# Mutating a minibinder against a Tol-Pal-associated thioesterase

The starting design is a 74-residue minibinder that lies along a strand of its target, the Tol-Pal system-associated acyl-CoA thioesterase from Alteromonadaceae. All structures and binding effects here are predictions, and none has been measured.

Target: MNIFNIKARVYFEDTDAGGIVYHANYLKYMERARTDWIRNIGVSQQNLLEQSVAFVVKDITLSYKKSAKLDEMLTITCHPLKIGNVSVAIEQQIYNKNDEILVSGLVKIACVDPKLQKPVKIPSSILREMRSDS

Starting design: MNVEILIQDARDHAEVKDGEIVKADVSYEESKDVIRIKGIYYFDRGMVLRVKIRYDKKTGDMKYRFRMLKMPHQ

Backbone model:
């Protein structure tokens, strides 16, 4: 199984005065990874707009293990664990260059109608792409 | 690590989302071994987020949970 990932470098603006990444900033790295994962499986923003759907985060559980430091190159993974008809459970982890786990997360995203802000089923074409790639 | 720092951390996690917090209900519990923070943050477009932090004093482990209780309206 190939686990999708992206790279992100820690910039000065990501850190506190001690050169340590702000804890909440890890959510931003994880969000970028999820966005890129969806694009990578062939689901474009245009496709989502045409089908009047969006993905929103319903739940996140994070465990902060180690801090990232200024100028480190991070690897942020997306590993879908369960692809339901309305929601997707995704395991995400952040590693440093030495393959040490910095942050471990479990994220649940749900498909919604963005105008009504109500849960809807994931369109069949999108489900097919998600399930064939995982 | 103390309660005041953890309360700010919970708010920082909520502020990662788009929008402005207009109200916050924050509580904490501290036992011999654990500090727990619970923040409920209300946003200007109706979104409601709950942020929980569990800090284990013995191990230094920190677990964070974030849940959208109410979606924003457009």
């Amino acid at each position: 199984m190939n686990i999708f990932n992206i790279k992100a470098r820690v910039y000065f603006e990501d850190t506190d005065a001690g050169g340590i990444v702000y804890h909440a900033n890890y959510l931003k790295y994880m969000e970028r990874a999820r966005t890129d994962w969806i694009r990578n499986i062939g689901v474009s923003q245009q496709n989502l707009l045409e089908q009047s759907v969006a993905f929103v985060v319903k739940d996140i559980t994070l465990s902060y293990k180690k801090s990232a430091k200024l100028d480190e190159m991070l690897t942020i993974t997306c590993h879908p664990l369960k692809i339901g008809n309305v929601s997707v459970a995704i395991e995400q982890q952040i590693y440093n260059k030495n393959d040490e786990i910095l942050v471990s997360g479990l994220v649940k995203i749900a498909c919604v109608d963005p105008k009504l802000q109500k849960p809807v089923k994931i369109p069949s074409s999108i489900l097919r792409e998600m399930r064939s790639d995982s | 690590m103390n309660v005041e720092i953890l309360i700010q951390d919970a708010r920082d996690h909520a502020e990662v989302k788009d929008g402005e917090i207009v109200k916050a209900d924050v509580s904490y519990e501290e036992s011999k071994d654990v500090i727990r923070i619970k923040g409920i943050y209300y946003f200007d477009r109706g979104m409601v987020l709950r942020v929980k932090i569990r800090y284990d004093k013995k191990t230094g482990d920190m677990k964070y949970r974030f849940r959208m209780l109410k979606m924003p309206h457009q």

On the binder's fourth strand, M62, Y64, F66 and M68 form backbone hydrogen bonds with target Y64, L62, I60 and K58, respectively. On its first helix, H13 and V16 rest against a target helix, while loop residue M71 reaches target V112, Q117 and P119.

Each design is built on and compared with the baseline, the best design so far. Residues belong to the binder unless marked as the target's.

## M62I and M71S

What happens when two methionines become isoleucine and serine?

The pair is predicted to be strongly deleterious. In the baseline, M62 touches target H23 and M71 meets the patch around target V112. The variant has no reliable placement, so the cause is unclear.

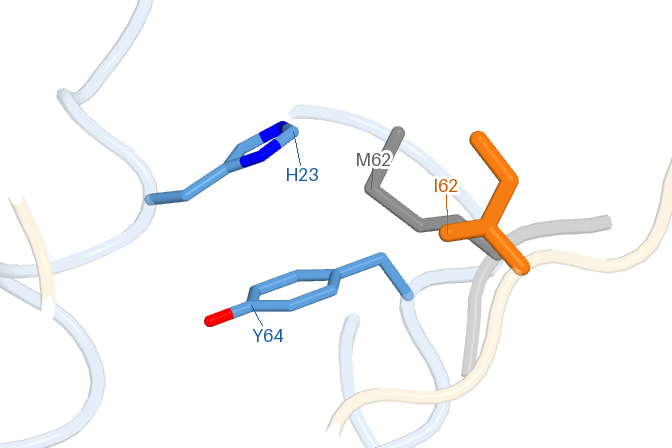
M62I is shown near target H23 and Y64, with the old side chain gray, the new one orange and target residues blue. Throughout, dashed lines are the polar contacts of just the one model drawn; the text counts only contacts that most of the models share.

## M62V and P72K

How does valine at 62 fare alongside lysine at 72?

It underperforms in silico, with no dependable binding mode. Valine may lack methionine's reach toward target H23, but replacing P72, which grazes target Q117, could also matter.

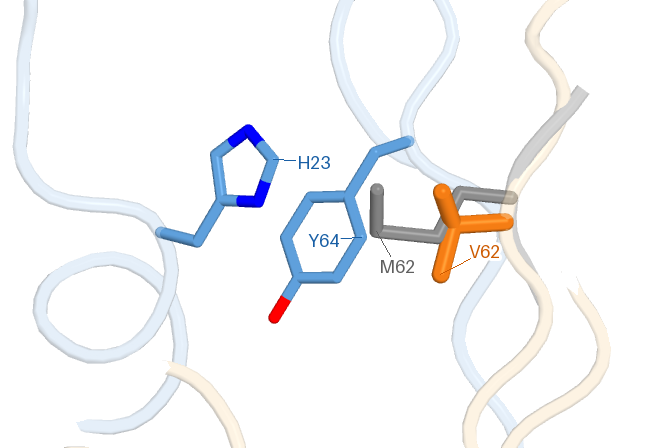
M62V is overlaid on the baseline pose beside target H23 and Y64.

## R65K and M71R

What if 65 keeps its positive charge and 71 gains one?

This design underperforms by a wide margin in silico. R65 lies against target T61, and M71 occupies a partly nonpolar patch that may suit arginine poorly. The new contacts are too uncertain to confirm this.

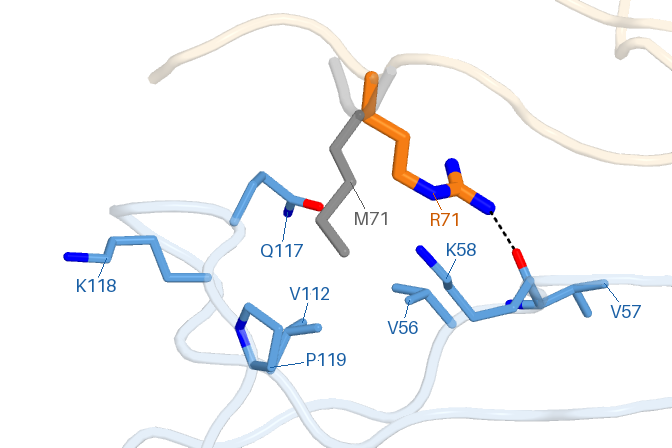
M71R is shown with target residues including V112, Q117 and P119.

## M71T and P72L

What do threonine and leucine do in the loop?

They are predicted to be neutral and are not kept. Neither holds a steady target contact, and H13 loses its packing against target Y64. The original M71 contacts therefore appear dispensable, at least in this combination.

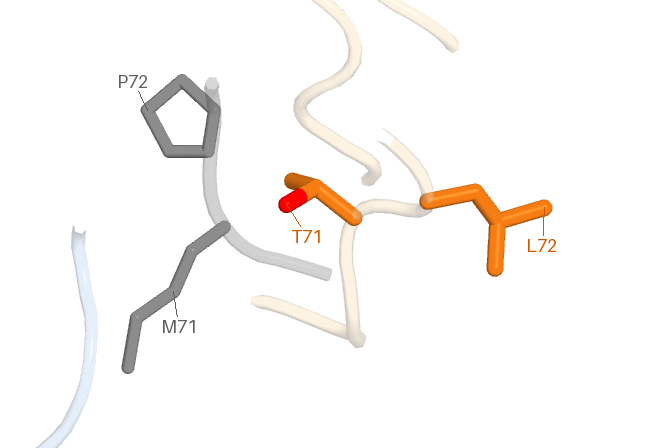
M71T and P72L are shown with the old binder overlaid on the new pose.

## R65I and M68F

How does a more hydrophobic fourth strand perform?

It is predicted to be deleterious. The mutations replace R65, beside target T61, and M68, whose backbone bonds to target K58. Without a trustworthy model of the complex, neither can be singled out.

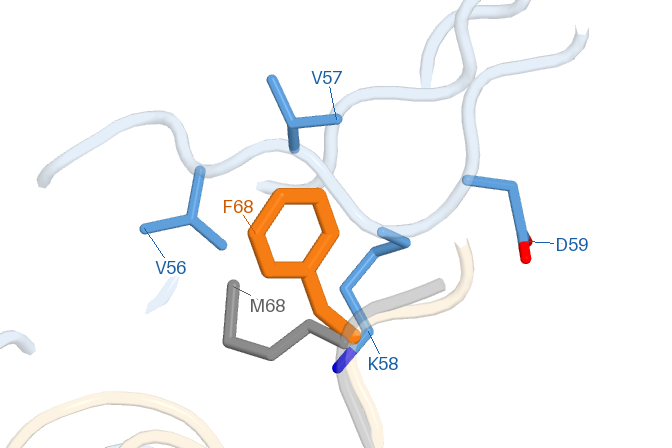
M68F appears beside target V56, V57, K58 and D59.

## R65L, R67Y and H73Q

What follows from replacing both strand arginines and a loop histidine?

The predicted effect is strongly deleterious. Tyrosine cannot reproduce the R67 salt bridge to target D59, but R65, beside target T61, and the peripheral H73 change too. The pose is uncertain, leaving the drop unexplained.

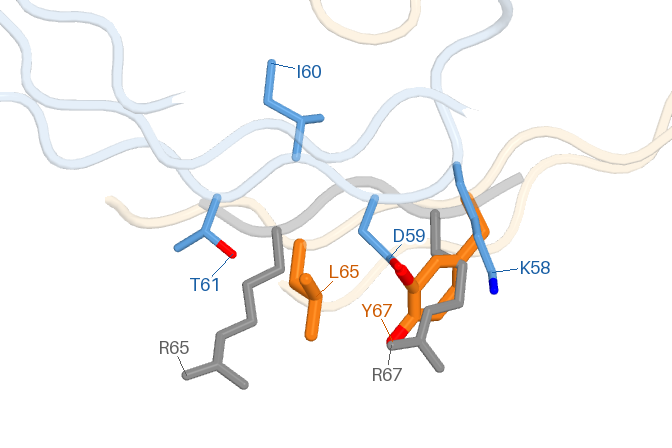
R67Y and R65L are shown along target K58, D59, I60 and T61.

## S31T and K63I

How do threonine at 31 and isoleucine at 63 compare with the baseline?

They underperform in silico. S31 has no stable target contact, whereas K63 leans on target T61. That makes K63I the likelier cause, though no reliable pose supports the inference.

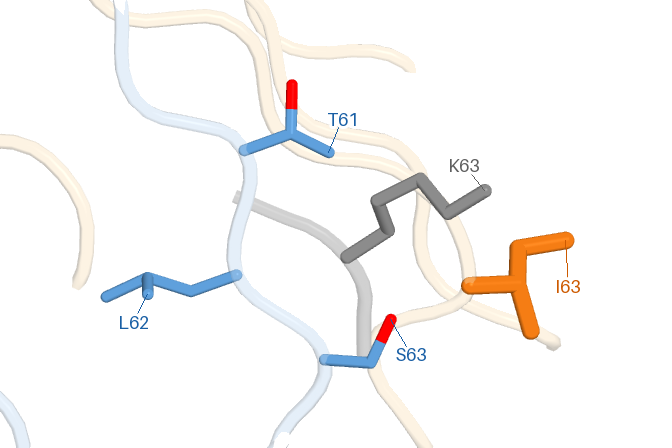
K63I is overlaid on the baseline pose near target T61, L62 and S63.

## H13W and R67D

What comes of a larger ring at 13 and a reversed charge at 67?

The design underperforms severely in silico and cannot be placed with confidence. H13 nestles among target H23, A24, L27 and Y64, hydrogen bonding to the last. Tryptophan may crowd this site, and aspartate at 67 may repel target D59.

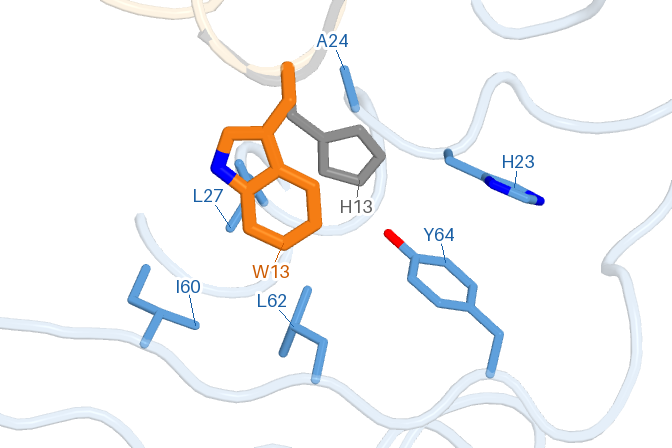
H13W is shown with target residues including H23, A24, L27 and Y64.

## K63M, Y64K and R67F

What if 63 and 67 turn nonpolar while 64 becomes lysine?

The combination is predicted to be deleterious. Binder Y64 normally rests against target Y64, where a charge may be costly to bury. The salt bridge from 67 also becomes impossible, and the new geometry is unresolved.

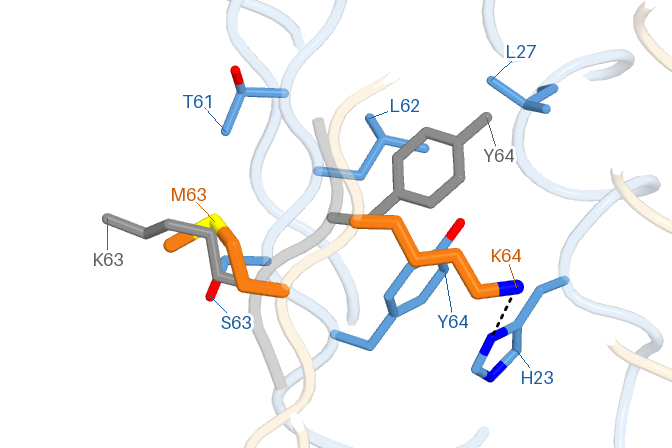
Y64K and K63M appear with target residues including T61, L62 and Y64.

## Y64R and R65I

How does arginine at 64 do with isoleucine next to it?

It underperforms heavily in silico, without a credible pose. A charge facing target L62 and Y64 is again a plausible liability, although R65I also belongs to an earlier unfavorable pair.

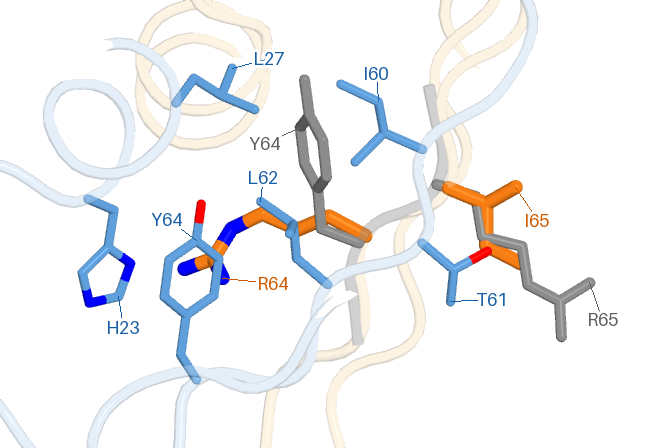
Y64R and R65I are overlaid on the baseline pose near target T61, L62 and Y64.

## Y64V and F66I

What happens when two strand aromatics become smaller, branched residues?

The pair is predicted to be strongly beneficial and becomes the baseline. Both backbone hydrogen bonds persist. V64 touches target L62 as well as target Y64, and I66 meets target L27 where F66 met target I60. D9 also gains packing with target H23, and R65 with target D59.

Valine and isoleucine favor strand geometry and may fit this nonpolar surface more closely than the rings. Their separate contributions are unknown.

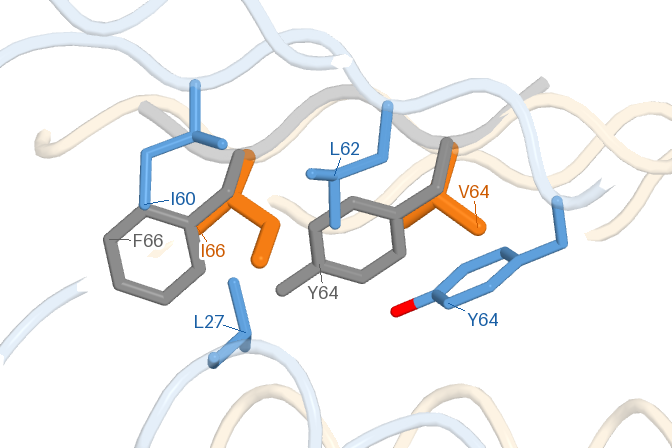
Y64V and F66I are shown with target L27, I60, L62 and Y64.

## H13M, M62D and M71W

How does the baseline respond to changes in helix, strand and loop together?

The variant underperforms in silico. M13 keeps histidine's neighbors but loses the hydrogen bond to target Y64, while D62 loses contact with target H23 and V64 stops packing against target L62. These losses may outweigh the contacts W71 makes with target V56, V112 and P119.

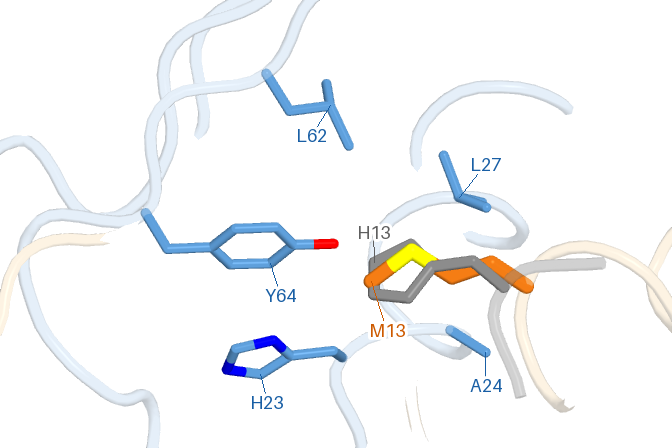
H13M appears among target H23, A24, L27, L62 and Y64.

## I66H, M68Y and Q74F

What do rings at 66, 68 and 74 bring?

They are predicted to be strongly deleterious. Y68 gains contact with target V57, and F74 with target V56, V112, P114 and Q117. However, H66 packs against target I60 instead of L27, and V64 loses its packing with target L62. Added peripheral contacts may not compensate for a disturbed center.

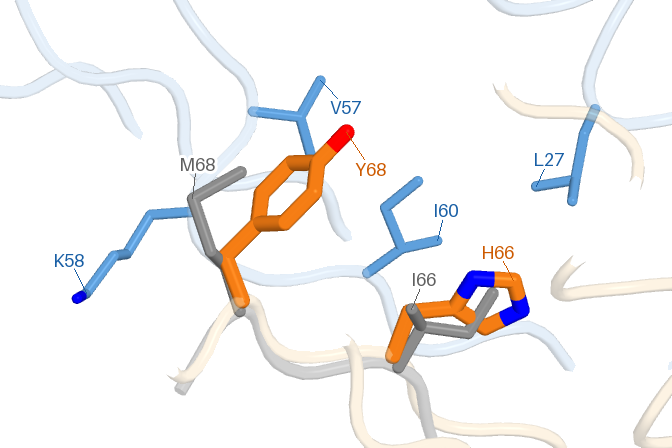
I66H and M68Y are shown with target L27, V57, K58 and I60.

## D12I, M68Y and M71L

How does tyrosine at 68 fare with isoleucine at 12 and leucine at 71?

The design underperforms greatly in silico, and its placement is unreliable. In the baseline, D12 only brushes target A24 and M71 touches target V112 and Q117. Every design with an aromatic at 68 so far fares poorly, but none isolates that change.

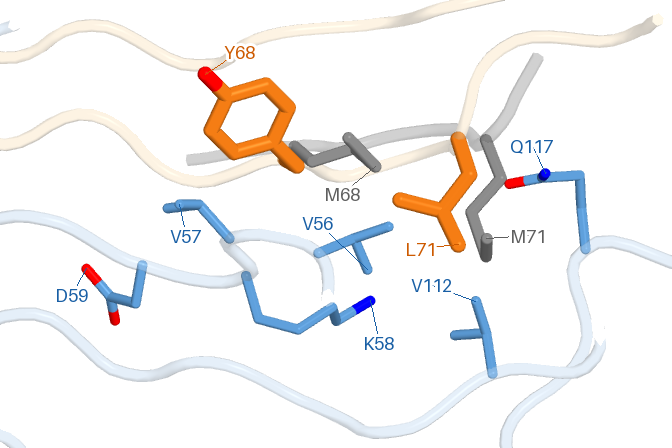
M71L and M68Y appear with target residues including V57, K58, V112 and Q117.

## K17T, R65G and R67Q

What is the effect of removing three positive charges?

It is predicted to be neutral, so the baseline stands. Both arginine salt bridges to target D59 disappear, leaving G65 and Q67 skimming the target strand, and T17 loses a faint contact with target V57. The bridges seem to add little here, perhaps because water competes for exposed charges.

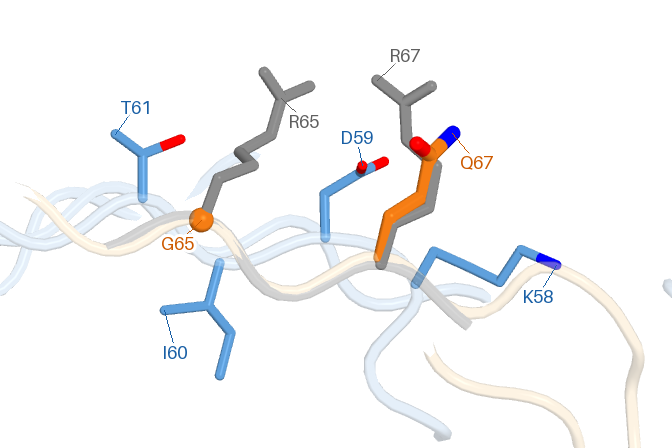
R65G and R67Q are shown along target K58, D59, I60 and T61.

## D9N, K63H and R65A

What about asparagine at 9, histidine at 63 and alanine at 65?

This design roughly matches the baseline in silico and is not carried forward. N9 keeps a hydrogen bond to target H23, H63 loses packing with target S63, and A65 gives up arginine's bonds to target D59 and T61. Again, R65 looks replaceable on this baseline.

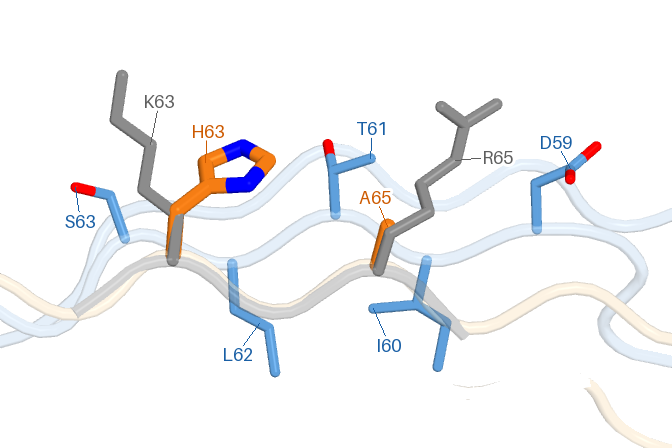
R65A and K63H appear beside target D59 through S63.

## D12T and V64I

What if 64 grows by one carbon while 12 becomes threonine?

The predicted effect is deleterious. T12 only grazes target A24, as D12 does. I64 keeps its backbone bond but no longer packs against target L62, and R65 loses contact with target T61. This suggests a tight size preference at 64.

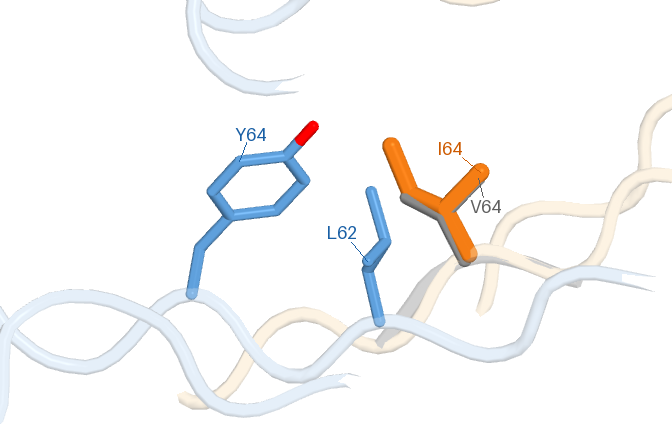
V64I is shown with target L62 and Y64.

## I5E, D9V and K17F

How do mutations in and just beyond the first helix perform?

They outperform the baseline in silico and are all carried forward. V9 packs against target H23 without aspartate's hydrogen bond, and F17 settles onto target V57, which lysine hardly reaches. Position 5 makes no lasting target contact either way. Nonpolar packing at 9 and 17 may explain the gain, though no mutation is tested alone.

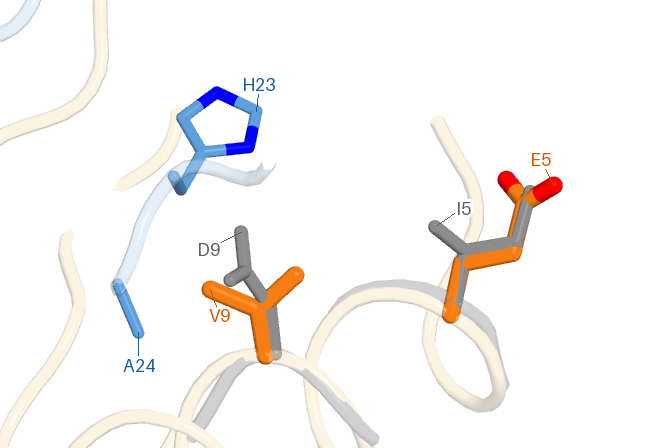
D9V and I5E are shown with target H23 and A24.

## M62F, K63H and R67Q

What do phenylalanine, histidine and glutamine do along the strand?

They are predicted to be neutral and are not retained. F62 preserves methionine's contacts with target H23 and Y64, H63 touches target S63 instead of T61, and Q67 gives up the salt bridge to target D59.

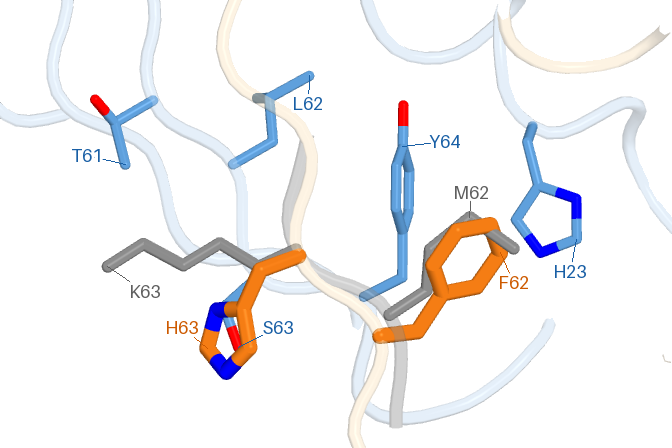
M62F and K63H appear with target H23 and T61 through Y64.

## The resulting design and what the predictions favor

The best design of the series carries I5E, D9V, K17F, Y64V and F66I. It far outperforms the start in silico, with a confidently modelled interface.

Final design: MNVEELIQVARDHAEVFDGEIVKADVSYEESKDVIRIKGIYYFDRGMVLRVKIRYDKKTGDMKVRIRMLKMPHQ

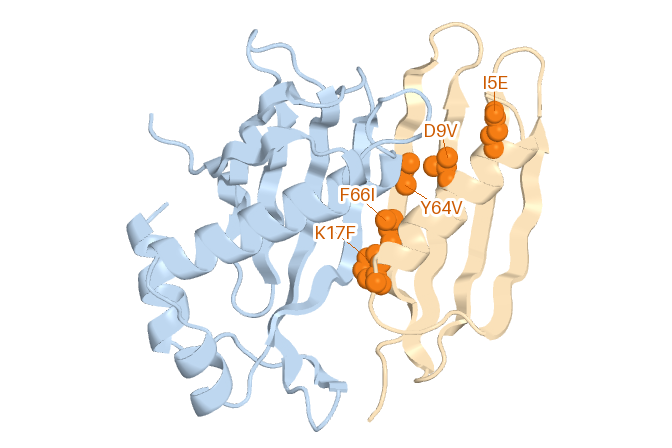
The final complex has the target in pale blue, the binder in pale orange and side chains that differ from the start as orange spheres.

The predictions favor a binder strand whose backbone at 62, 64, 66 and 68 pairs with target Y64, L62, I60 and K58. Compact nonpolar side chains suit its center: valine at 64 beside target L62 and Y64, and isoleucine at 66 against target L27 and I60. At 62, methionine or phenylalanine reaches target H23 and Y64.

Around the helix, the favored design has valine at 9 against target H23, histidine at 13 hydrogen bonding to target Y64, the unvaried V16 against the target helix, and phenylalanine at 17 on target V57. Salt bridges to target D59 and loop contacts from 71 appear optional in the settings where their loss is neutral.

The predictions disfavor designs with a charged or larger residue at 64, histidine at 66, an aromatic at 68, a beta-branched or acidic residue at 62, or tryptophan or methionine at 13. Each of these cautions is an inference from mutations made in combination.